Swapping side chains on a minibinder for an IscR-family regulator

The starting design is an 87-residue helical minibinder, modelled with its first and fourth helices against a bacterial DNA-binding transcriptional regulator of the IscR family. Nothing here is measured: structures and binding effects alike are computational predictions.

Target sequence: MKISSKFTVAVHTLLCIYRFKKEYKVTSDFIAGSTGVNPVIIRRTLISLKAAGLVNVAAGTGGAELAVKPEDFTLFDIYKASGSMEENIFGFHEQPNPACPVGKNIHNILDSHLADAQKAFEQKLATVKFSDLAAELKKAESARSGTQLRT

Starting design: SVSEEIIDVADDAIKETYKYFKKKGDPEVVRRYLIFRKKRRKGEATDQERLDMLELEYAKALRDPEFNKLLANLLKELIPIFEKALQ

Modelled complex:
Amino acid sequence: MKISSKFTVAVHTLLCIYRFKKEYKVTSDFIAGSTGVNPVIIRRTLISLKAAGLVNVAAGTGGAELAVKPEDFTLFDIYKASGSMEENIFGFHEQPNPACPVGKNIHNILDSHLADAQKAFEQKLATVKFSDLAAELKKAESARSGTQLRT
Amino acid sequence: SVSEEIIDVADDAIKETYKYFKKKGDPEVVRRYLIFRKKRRKGEATDQERLDMLELEYAKALRDPEFNKLLANLLKELIPIFEKALQ
């Protein structure tokens, strides 16, 4: 089962806010232009990110800014804030037949393994700071311009 | 009750979905939206009328494989919000 694109839209939204806040008023229309999704989706995303405390959004057309330092939140925080947590990555079919020995026992034998896989997925997202993505964006911009950074 | 921010999102999602189905020539969505828009312009649209529009448009979106998946998911998400508000 695929994770909803709500998550990647939320990550993209936050990167736009981070990258452009000093140059532009970062509004839902601005972010829509970058993401290629309708501005109404971005406005819904900003409501979710604001409710989670990741952004401040000025009233009206005031734009958005990060409410938390990039090093202080993770992809897992964004995953939670975007509403993607409402479903596990695995779905389970409903009402296995208890008259069959497999149907009777499938939850007992599978549930803990699915829970472990879900935890591993969440733990992996928690290892990636937003600042890591921001640094990767900066590297990608330098490479596209042909600039080689030497330290 | 539903926050102003969510009402604005719902009204915009309803309008964007109407634009799609108008282009497709769906007379039911067009007729129902024009009634809804008239009430909205008067400030008289209710949470029930928003729910009714959301349910119609989502049902149509489900039957159309070309309909935008993010917008369909937004319609789906909004329905229980308005259902809860009407309890």

On the binder's first helix, Glu5 and Asp12 form salt bridges with target Lys50 and Arg43, respectively, and Glu16 hydrogen-bonds to target Asn38. Binder Ile6 and Val9 lean on target Arg44. On the fourth helix, Leu70 meets target Ser5, Val37 and Ile41, Leu74 covers target Val40, Ile41 and Arg44, and Glu77 pairs with that same arginine. Each step makes swaps in the best design so far, called the incumbent, and is judged against it.

Following Glu5 to Gln and Asn73 to His, how does the binder compare with the starting design?

Result: It is predicted to bind far worse, and the starting design stays. Binder Glu5 lies against target Ile47 and pairs with Lys50, while binder Asn73 only grazes target Ser4. Glutamine keeps the length of glutamate but lacks the charge for a salt bridge. That may be the cost, though the variant has no reliable pose to confirm it.

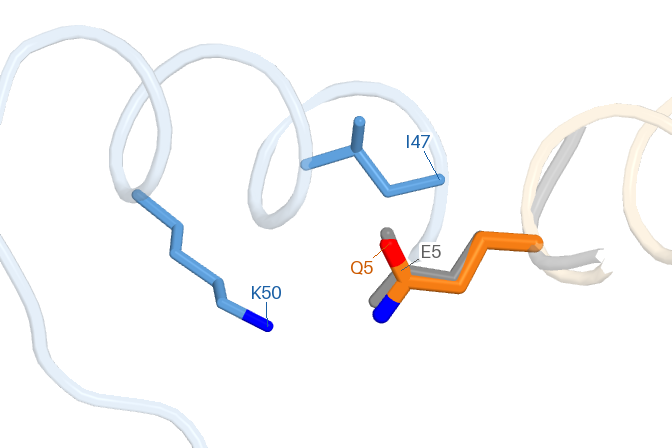
Glu5 to Gln, overlaid on the earlier pose near target Ile47 and Lys50, with the old side chain gray, the new one orange and target residues blue. Here and below, any dashes link polar atoms that lie close in one sampled model; some don't hold up in repeat predictions, and the text doesn't count them.

Does a variant with Asp12 to Ile and Leu74 to Trp bind better or worse than the incumbent?

Result: Worse; predicted binding drops sharply, and neither swap is kept. Isoleucine cannot replace the salt bridge to target Arg43, and tryptophan may be too bulky for the leucine's place over target Val40, Ile41 and Arg44. With the binder's placement uncertain, either could be responsible.

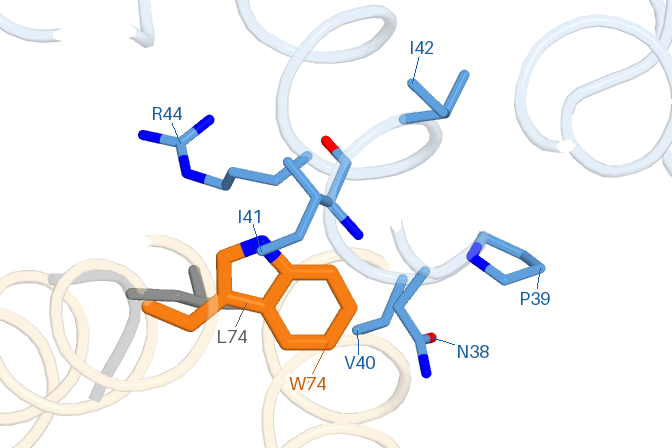
Leu74 to Trp, overlaid on the earlier pose near target Val40, Ile41 and Arg44.

Do Val9 to Leu and Ala13 to Leu give the target a stronger partner?

Result: Yes, a stronger partner is predicted, and it becomes the incumbent. Where binder Val9 meets only target Arg44, Leu9 spans Arg43, Arg44 and Ile47. Binder Leu13 rests on target Val40, which the alanine hardly reaches. The longer side chains plausibly bury more nonpolar surface, including the arginines' hydrocarbon stems, though their shares cannot be separated. Elsewhere, binder Leu71 gains target Asn38 and Ile41, binder Glu16 takes over from Asp12 against target Val40, and binder Ile6 loses its packing.

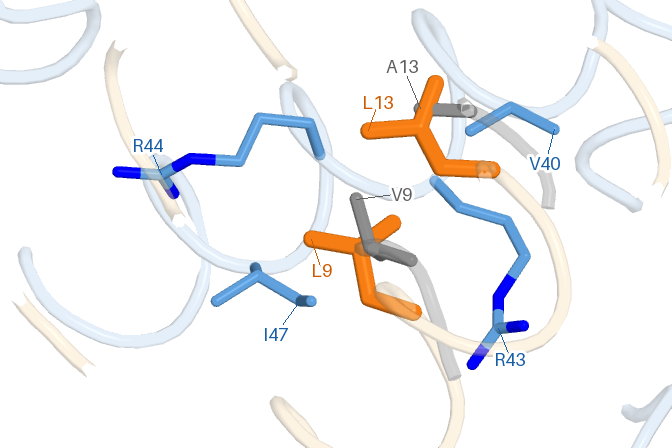
Val9 to Leu and Ala13 to Leu, with target Val40, Arg43, Arg44 and Ile47.

Were the binder to carry Leu70 to Tyr and Leu71 to Phe, how would it fare?

Result: Far worse than the incumbent, by prediction, so both leucines stay. Both touch target Ile41, and binder Leu71 also meets target Asn38 and Val40. Two adjacent rings might crowd this patch, but no dependable pose emerges to show it.

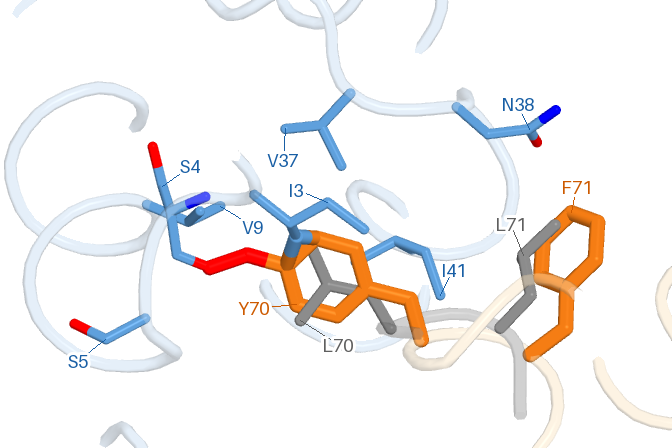
Leu70 to Tyr and Leu71 to Phe, with target residues including Ser5, Val37, Asn38 and Ile41.

What would you expect from Leu71 to Asn together with Asn73 to Arg?

Result: Expect much weaker binding; the incumbent holds. Binder Asn73 has no steady contact, whereas Leu71 covers target Val40 and Ile41, a nonpolar surface that would poorly suit asparagine. That makes position 71 the likelier cause, although the variant cannot be placed with confidence.

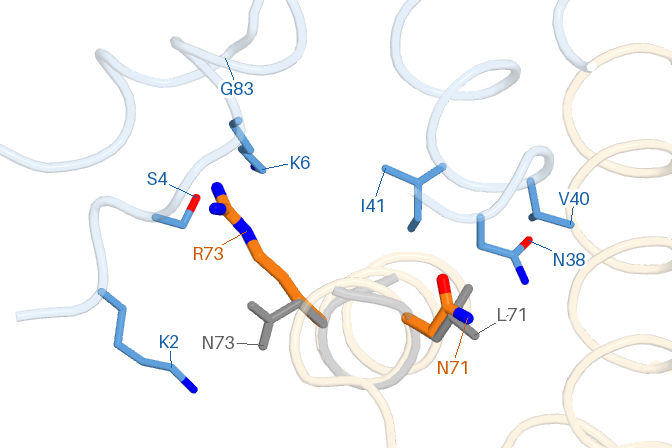
Leu71 to Asn and Asn73 to Arg, overlaid on the earlier pose near target Ser4, Asn38, Val40 and Ile41.

Following Asp8 to Trp and Leu9 to Tyr, how does the binder compare with the incumbent?

Result: It binds far worse in the prediction and is set aside. Binder Asp8 just brushes target Arg43, while binder Leu9 nestles among target Arg43, Arg44 and Ile47. The aromatic replacements may need more room than this site offers, but their contacts are unresolved.

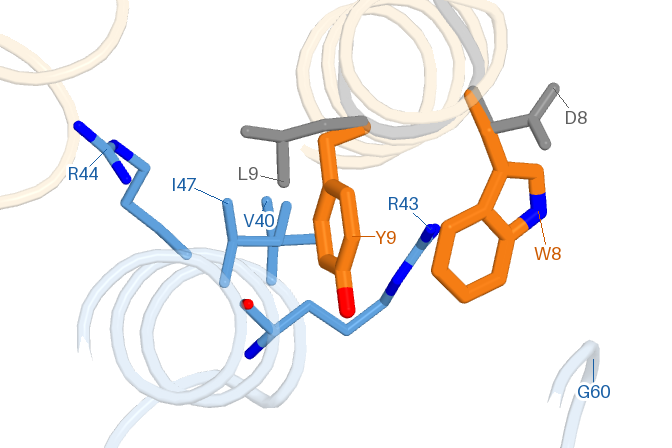
Asp8 to Trp and Leu9 to Tyr, overlaid on the earlier pose near target Val40, Arg43, Arg44 and Ile47.

Is a variant with Leu70 to Val and Leu71 to Asp a better or worse candidate to order?

Result: Worse; computed binding falls steeply, and the swaps are dropped. Valine shortens a side chain that reaches target Ile41, and aspartate brings a charge to where leucine covers target Val40 and Ile41. Burying an unpaired charge is usually costly, though without a trustworthy pose this remains an inference.

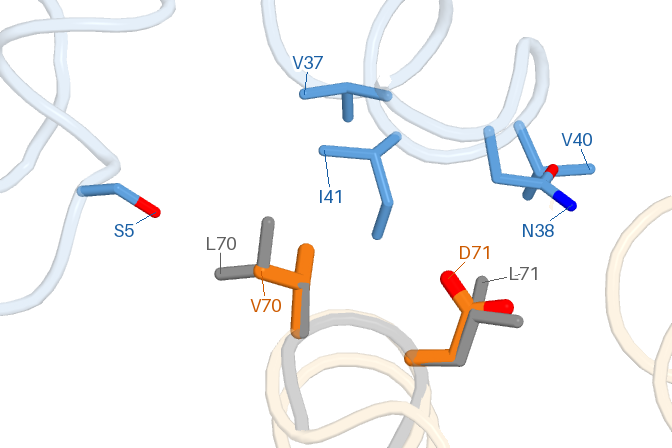
Leu70 to Val and Leu71 to Asp, overlaid on the earlier pose near target Val37, Asn38, Val40 and Ile41.

Would Asn73 to Lys and Leu74 to Phe make a stronger partner than the incumbent?

Result: No, a much weaker one is predicted, and it is not kept. Binder position 73 still has no lasting contact. Binder Phe74 retains the leucine's contacts with target Ile41 and Arg44 and adds Val40, while binder Glu5 and Asp12 gain packing against their salt-bridge partners. These contacts do not explain the loss.

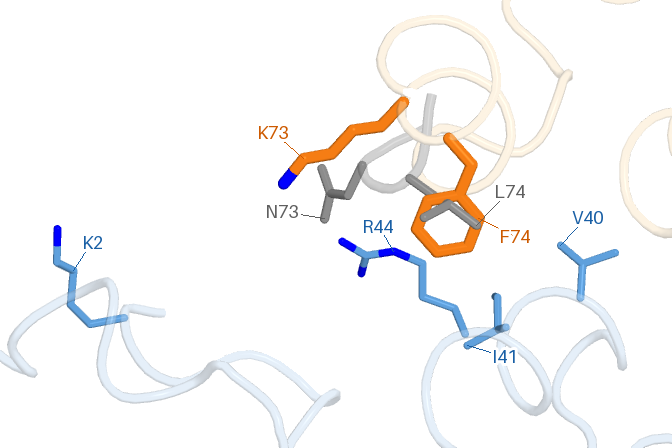
Asn73 to Lys and Leu74 to Phe, with target Lys2, Val40, Ile41 and Arg44.

Were the binder to carry Glu5 to Asp and Phe82 to Tyr, how would it fare?

Result: Better, by prediction, and both swaps pass into the incumbent. Binder Asp5 keeps the contact with target Ile47 and the salt bridge to Lys50, and binder Asp12 gains packing against target Arg43. Neither ring at binder position 82 steadily touches the target. A shorter acid may give up less freedom in forming its bridge, but the tyrosine could also contribute indirectly.

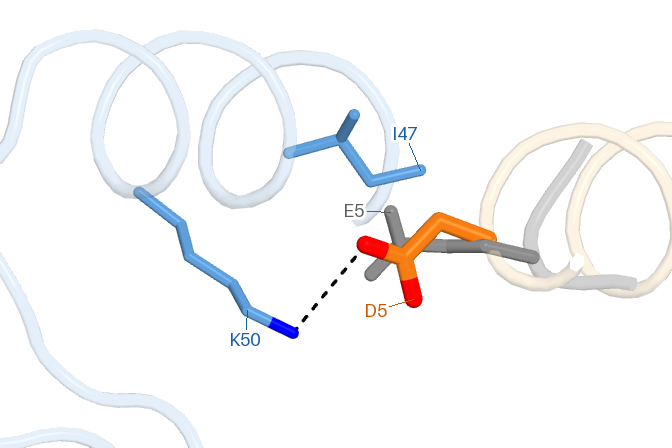
Glu5 to Asp, with target Ile47 and Lys50.

What would you expect if Leu9 to Val and Glu66 to Asp were applied?

Result: Expect weaker binding, so the incumbent stands. Binder Val9 still meets target Arg43 and Arg44 but falls short of Ile47. Binder Glu16 and Leu71 lose target Val40, although binder Ile6 and Leu70 pick up target Arg44 and Val37, respectively. Binder position 66 lies in a loop with no steady contact either way, so the shorter reach at position 9 is the more plausible cause.

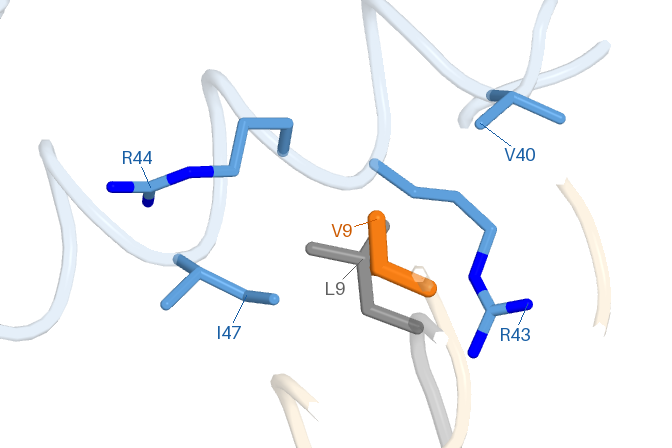
Leu9 to Val, with target Val40, Arg43, Arg44 and Ile47.

Following Asp12 to Tyr and Leu70 to Trp, how does binding compare?

Result: It is predicted to be far worse than the incumbent's, and both swaps are discarded. Tyrosine removes the charge that pairs with target Arg43, and tryptophan adds considerable bulk beside target Ile41. Either might disrupt the interface, and the modelling settles on no clear arrangement.

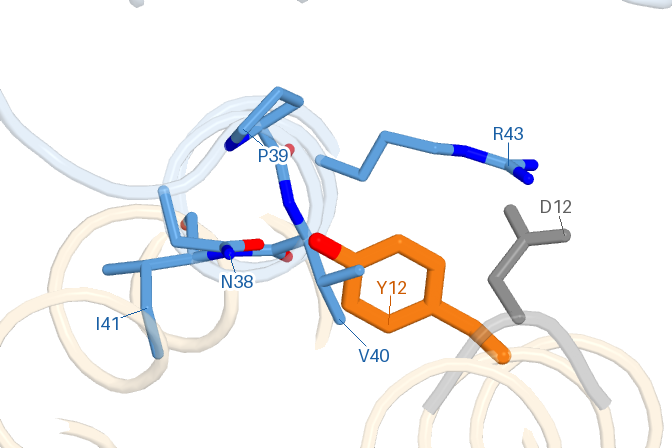
Asp12 to Tyr, overlaid on the earlier pose near target Asn38, Val40 and Arg43.

Does a variant with Asp5 to Gln and Leu74 to Ile bind better or worse?

Result: Worse; modelled binding drops a long way, leaving the incumbent in place. Binder Gln5 still lies against target Ile47, but the salt bridge to Lys50 is gone. Binder Ile74 touches target Ile41 and Arg44, as leucine does. The lost charge fits the earlier glutamine result, though isoleucine's different branching and lower helix preference may also matter.

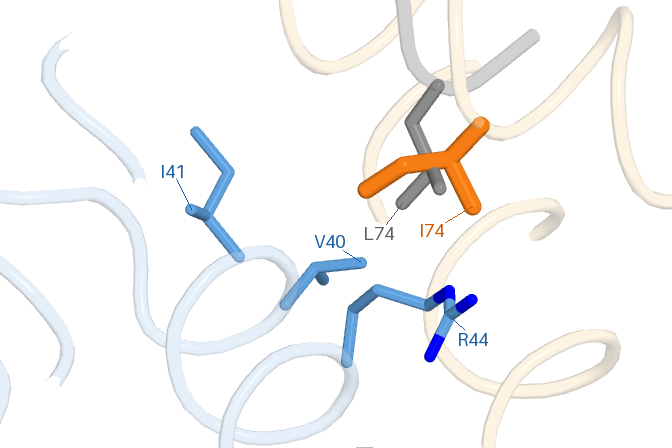
Leu74 to Ile, with target Val40, Ile41 and Arg44.

Do Leu74 to Tyr and Glu77 to Trp give the target a stronger partner?

Result: No, a far weaker one in the prediction, and neither swap carries forward. Both original residues engage target Arg44, the leucine by packing and the glutamate by charge. The swaps remove that charge and may crowd the arginine, although the new pose is too uncertain to tell.

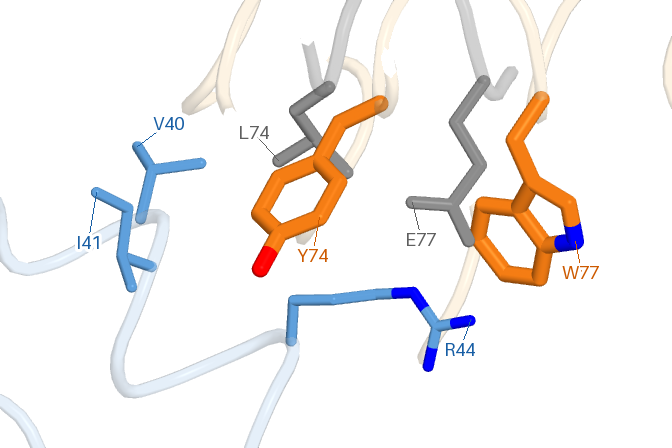
Leu74 to Tyr and Glu77 to Trp, with target Val40, Ile41 and Arg44.

Were the binder to carry Ile6 to Val and Leu9 to Phe, how would it fare?

Result: Far worse, as computed, so the incumbent is unchanged. Binder Ile6 now only skims target Ile47, whereas Leu9 sits against that residue and target Arg43 and Arg44. No convincing pose is found, but the outcome echoes tyrosine at position 9 and suggests that a ring fits poorly there.

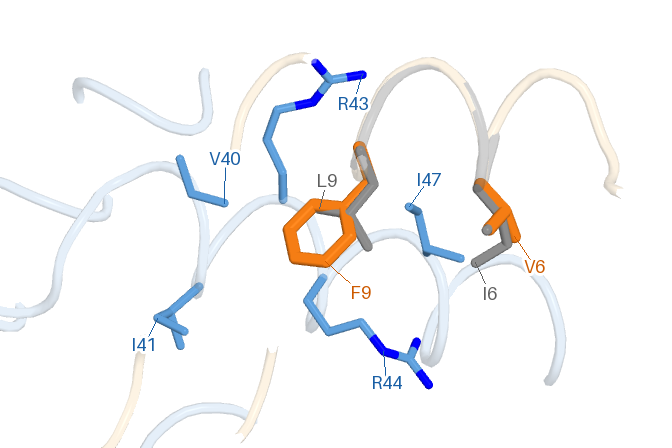
Ile6 to Val and Leu9 to Phe, overlaid on the earlier pose near target Arg43, Arg44 and Ile47.

What would you expect from Pro27 to Glu together with Leu70 to Glu?

Result: Expect stronger binding; this variant becomes the incumbent. Binder Glu70 rests on target Ile41 as the leucine does, and binder position 27, in the second helix, makes no steady contact before or after. The contacts leave the gain unexplained. Extra negative charge may suit this basic site, or replacing proline may affect the binder's own fold.

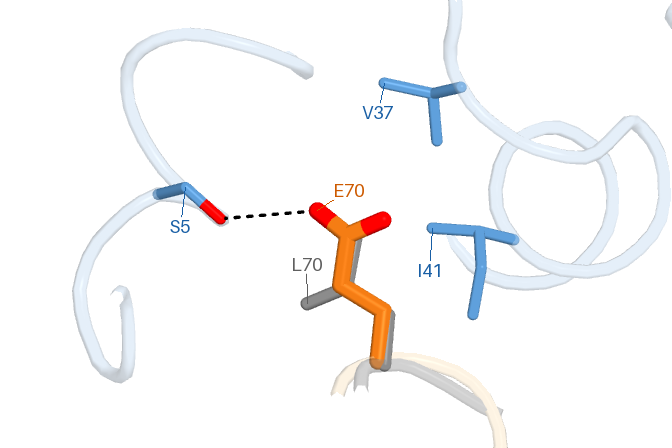
Leu70 to Glu, with target Ser5, Val37 and Ile41.

Following Arg63 to Lys and Glu66 to Asp, how does the binder compare with the incumbent?

Result: It is predicted to bind comparably, and the incumbent is retained. Both swaps preserve charge, one in the binder's third helix and one in a loop, and neither position steadily engages the target in either form. This also supports the inference that Leu9 to Val drives the loss when paired with Glu66 to Asp.

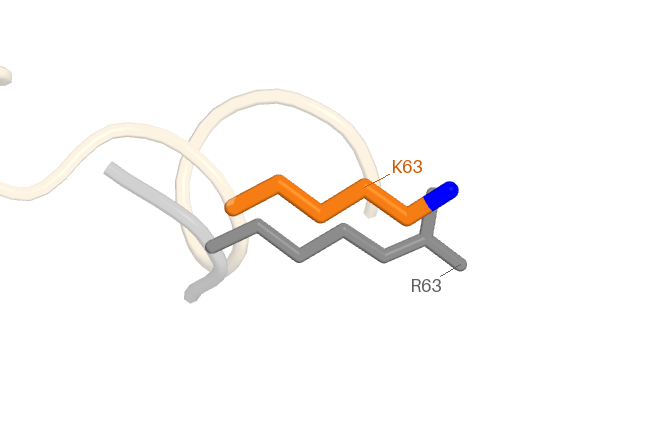
Arg63 to Lys, with no target residue near enough to be drawn.

The best design overall carries Glu5 to Asp, Val9 to Leu, Ala13 to Leu, Pro27 to Glu, Leu70 to Glu and Phe82 to Tyr. It is predicted to bind far better than the starting design, with a confidently modelled interface.

Final design: SVSEDIIDLADDLIKETYKYFKKKGDEEVVRRYLIFRKKRRKGEATDQERLDMLELEYAKALRDPEFNKELANLLKELIPIYEKALQ

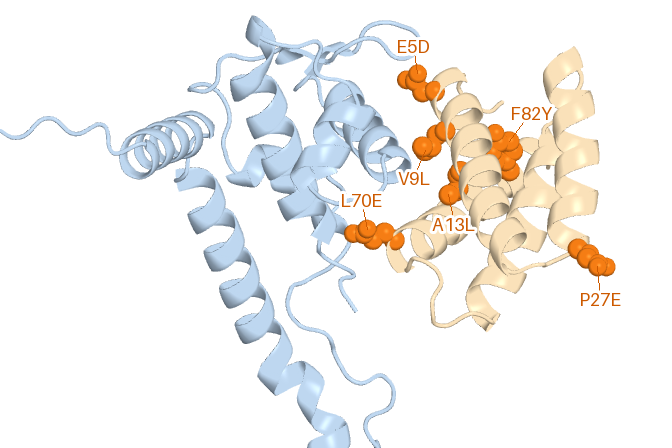
The final complex, with the target pale blue, the binder pale orange and the side chains that differ from the start as orange spheres.

What does this target want from a binder? The predictions favor leucines over its Val40, Ile41 and Ile47 patch, bordered by acids. Binder Leu9, Leu13, Leu71 and Leu74 supply the nonpolar center. Around it, binder Asp5, Asp12 and Glu77 pair with target Lys50, Arg43 and Arg44, respectively, while binder Glu16 hydrogen-bonds to target Asn38. Binder position 70 accepts glutamate and still touches target Ile41.

The predictions disfavor designs that remove the acids at binder positions 5, 12 or 77, shorten Leu9, put isoleucine at 74, make 71 polar, or place aromatic rings at 9, 70, 71 or 74. Because every swap comes with a partner, these are patterns across steps, with the most support for keeping an acid at 5 and 12 and leucine at 9, 71 and 74.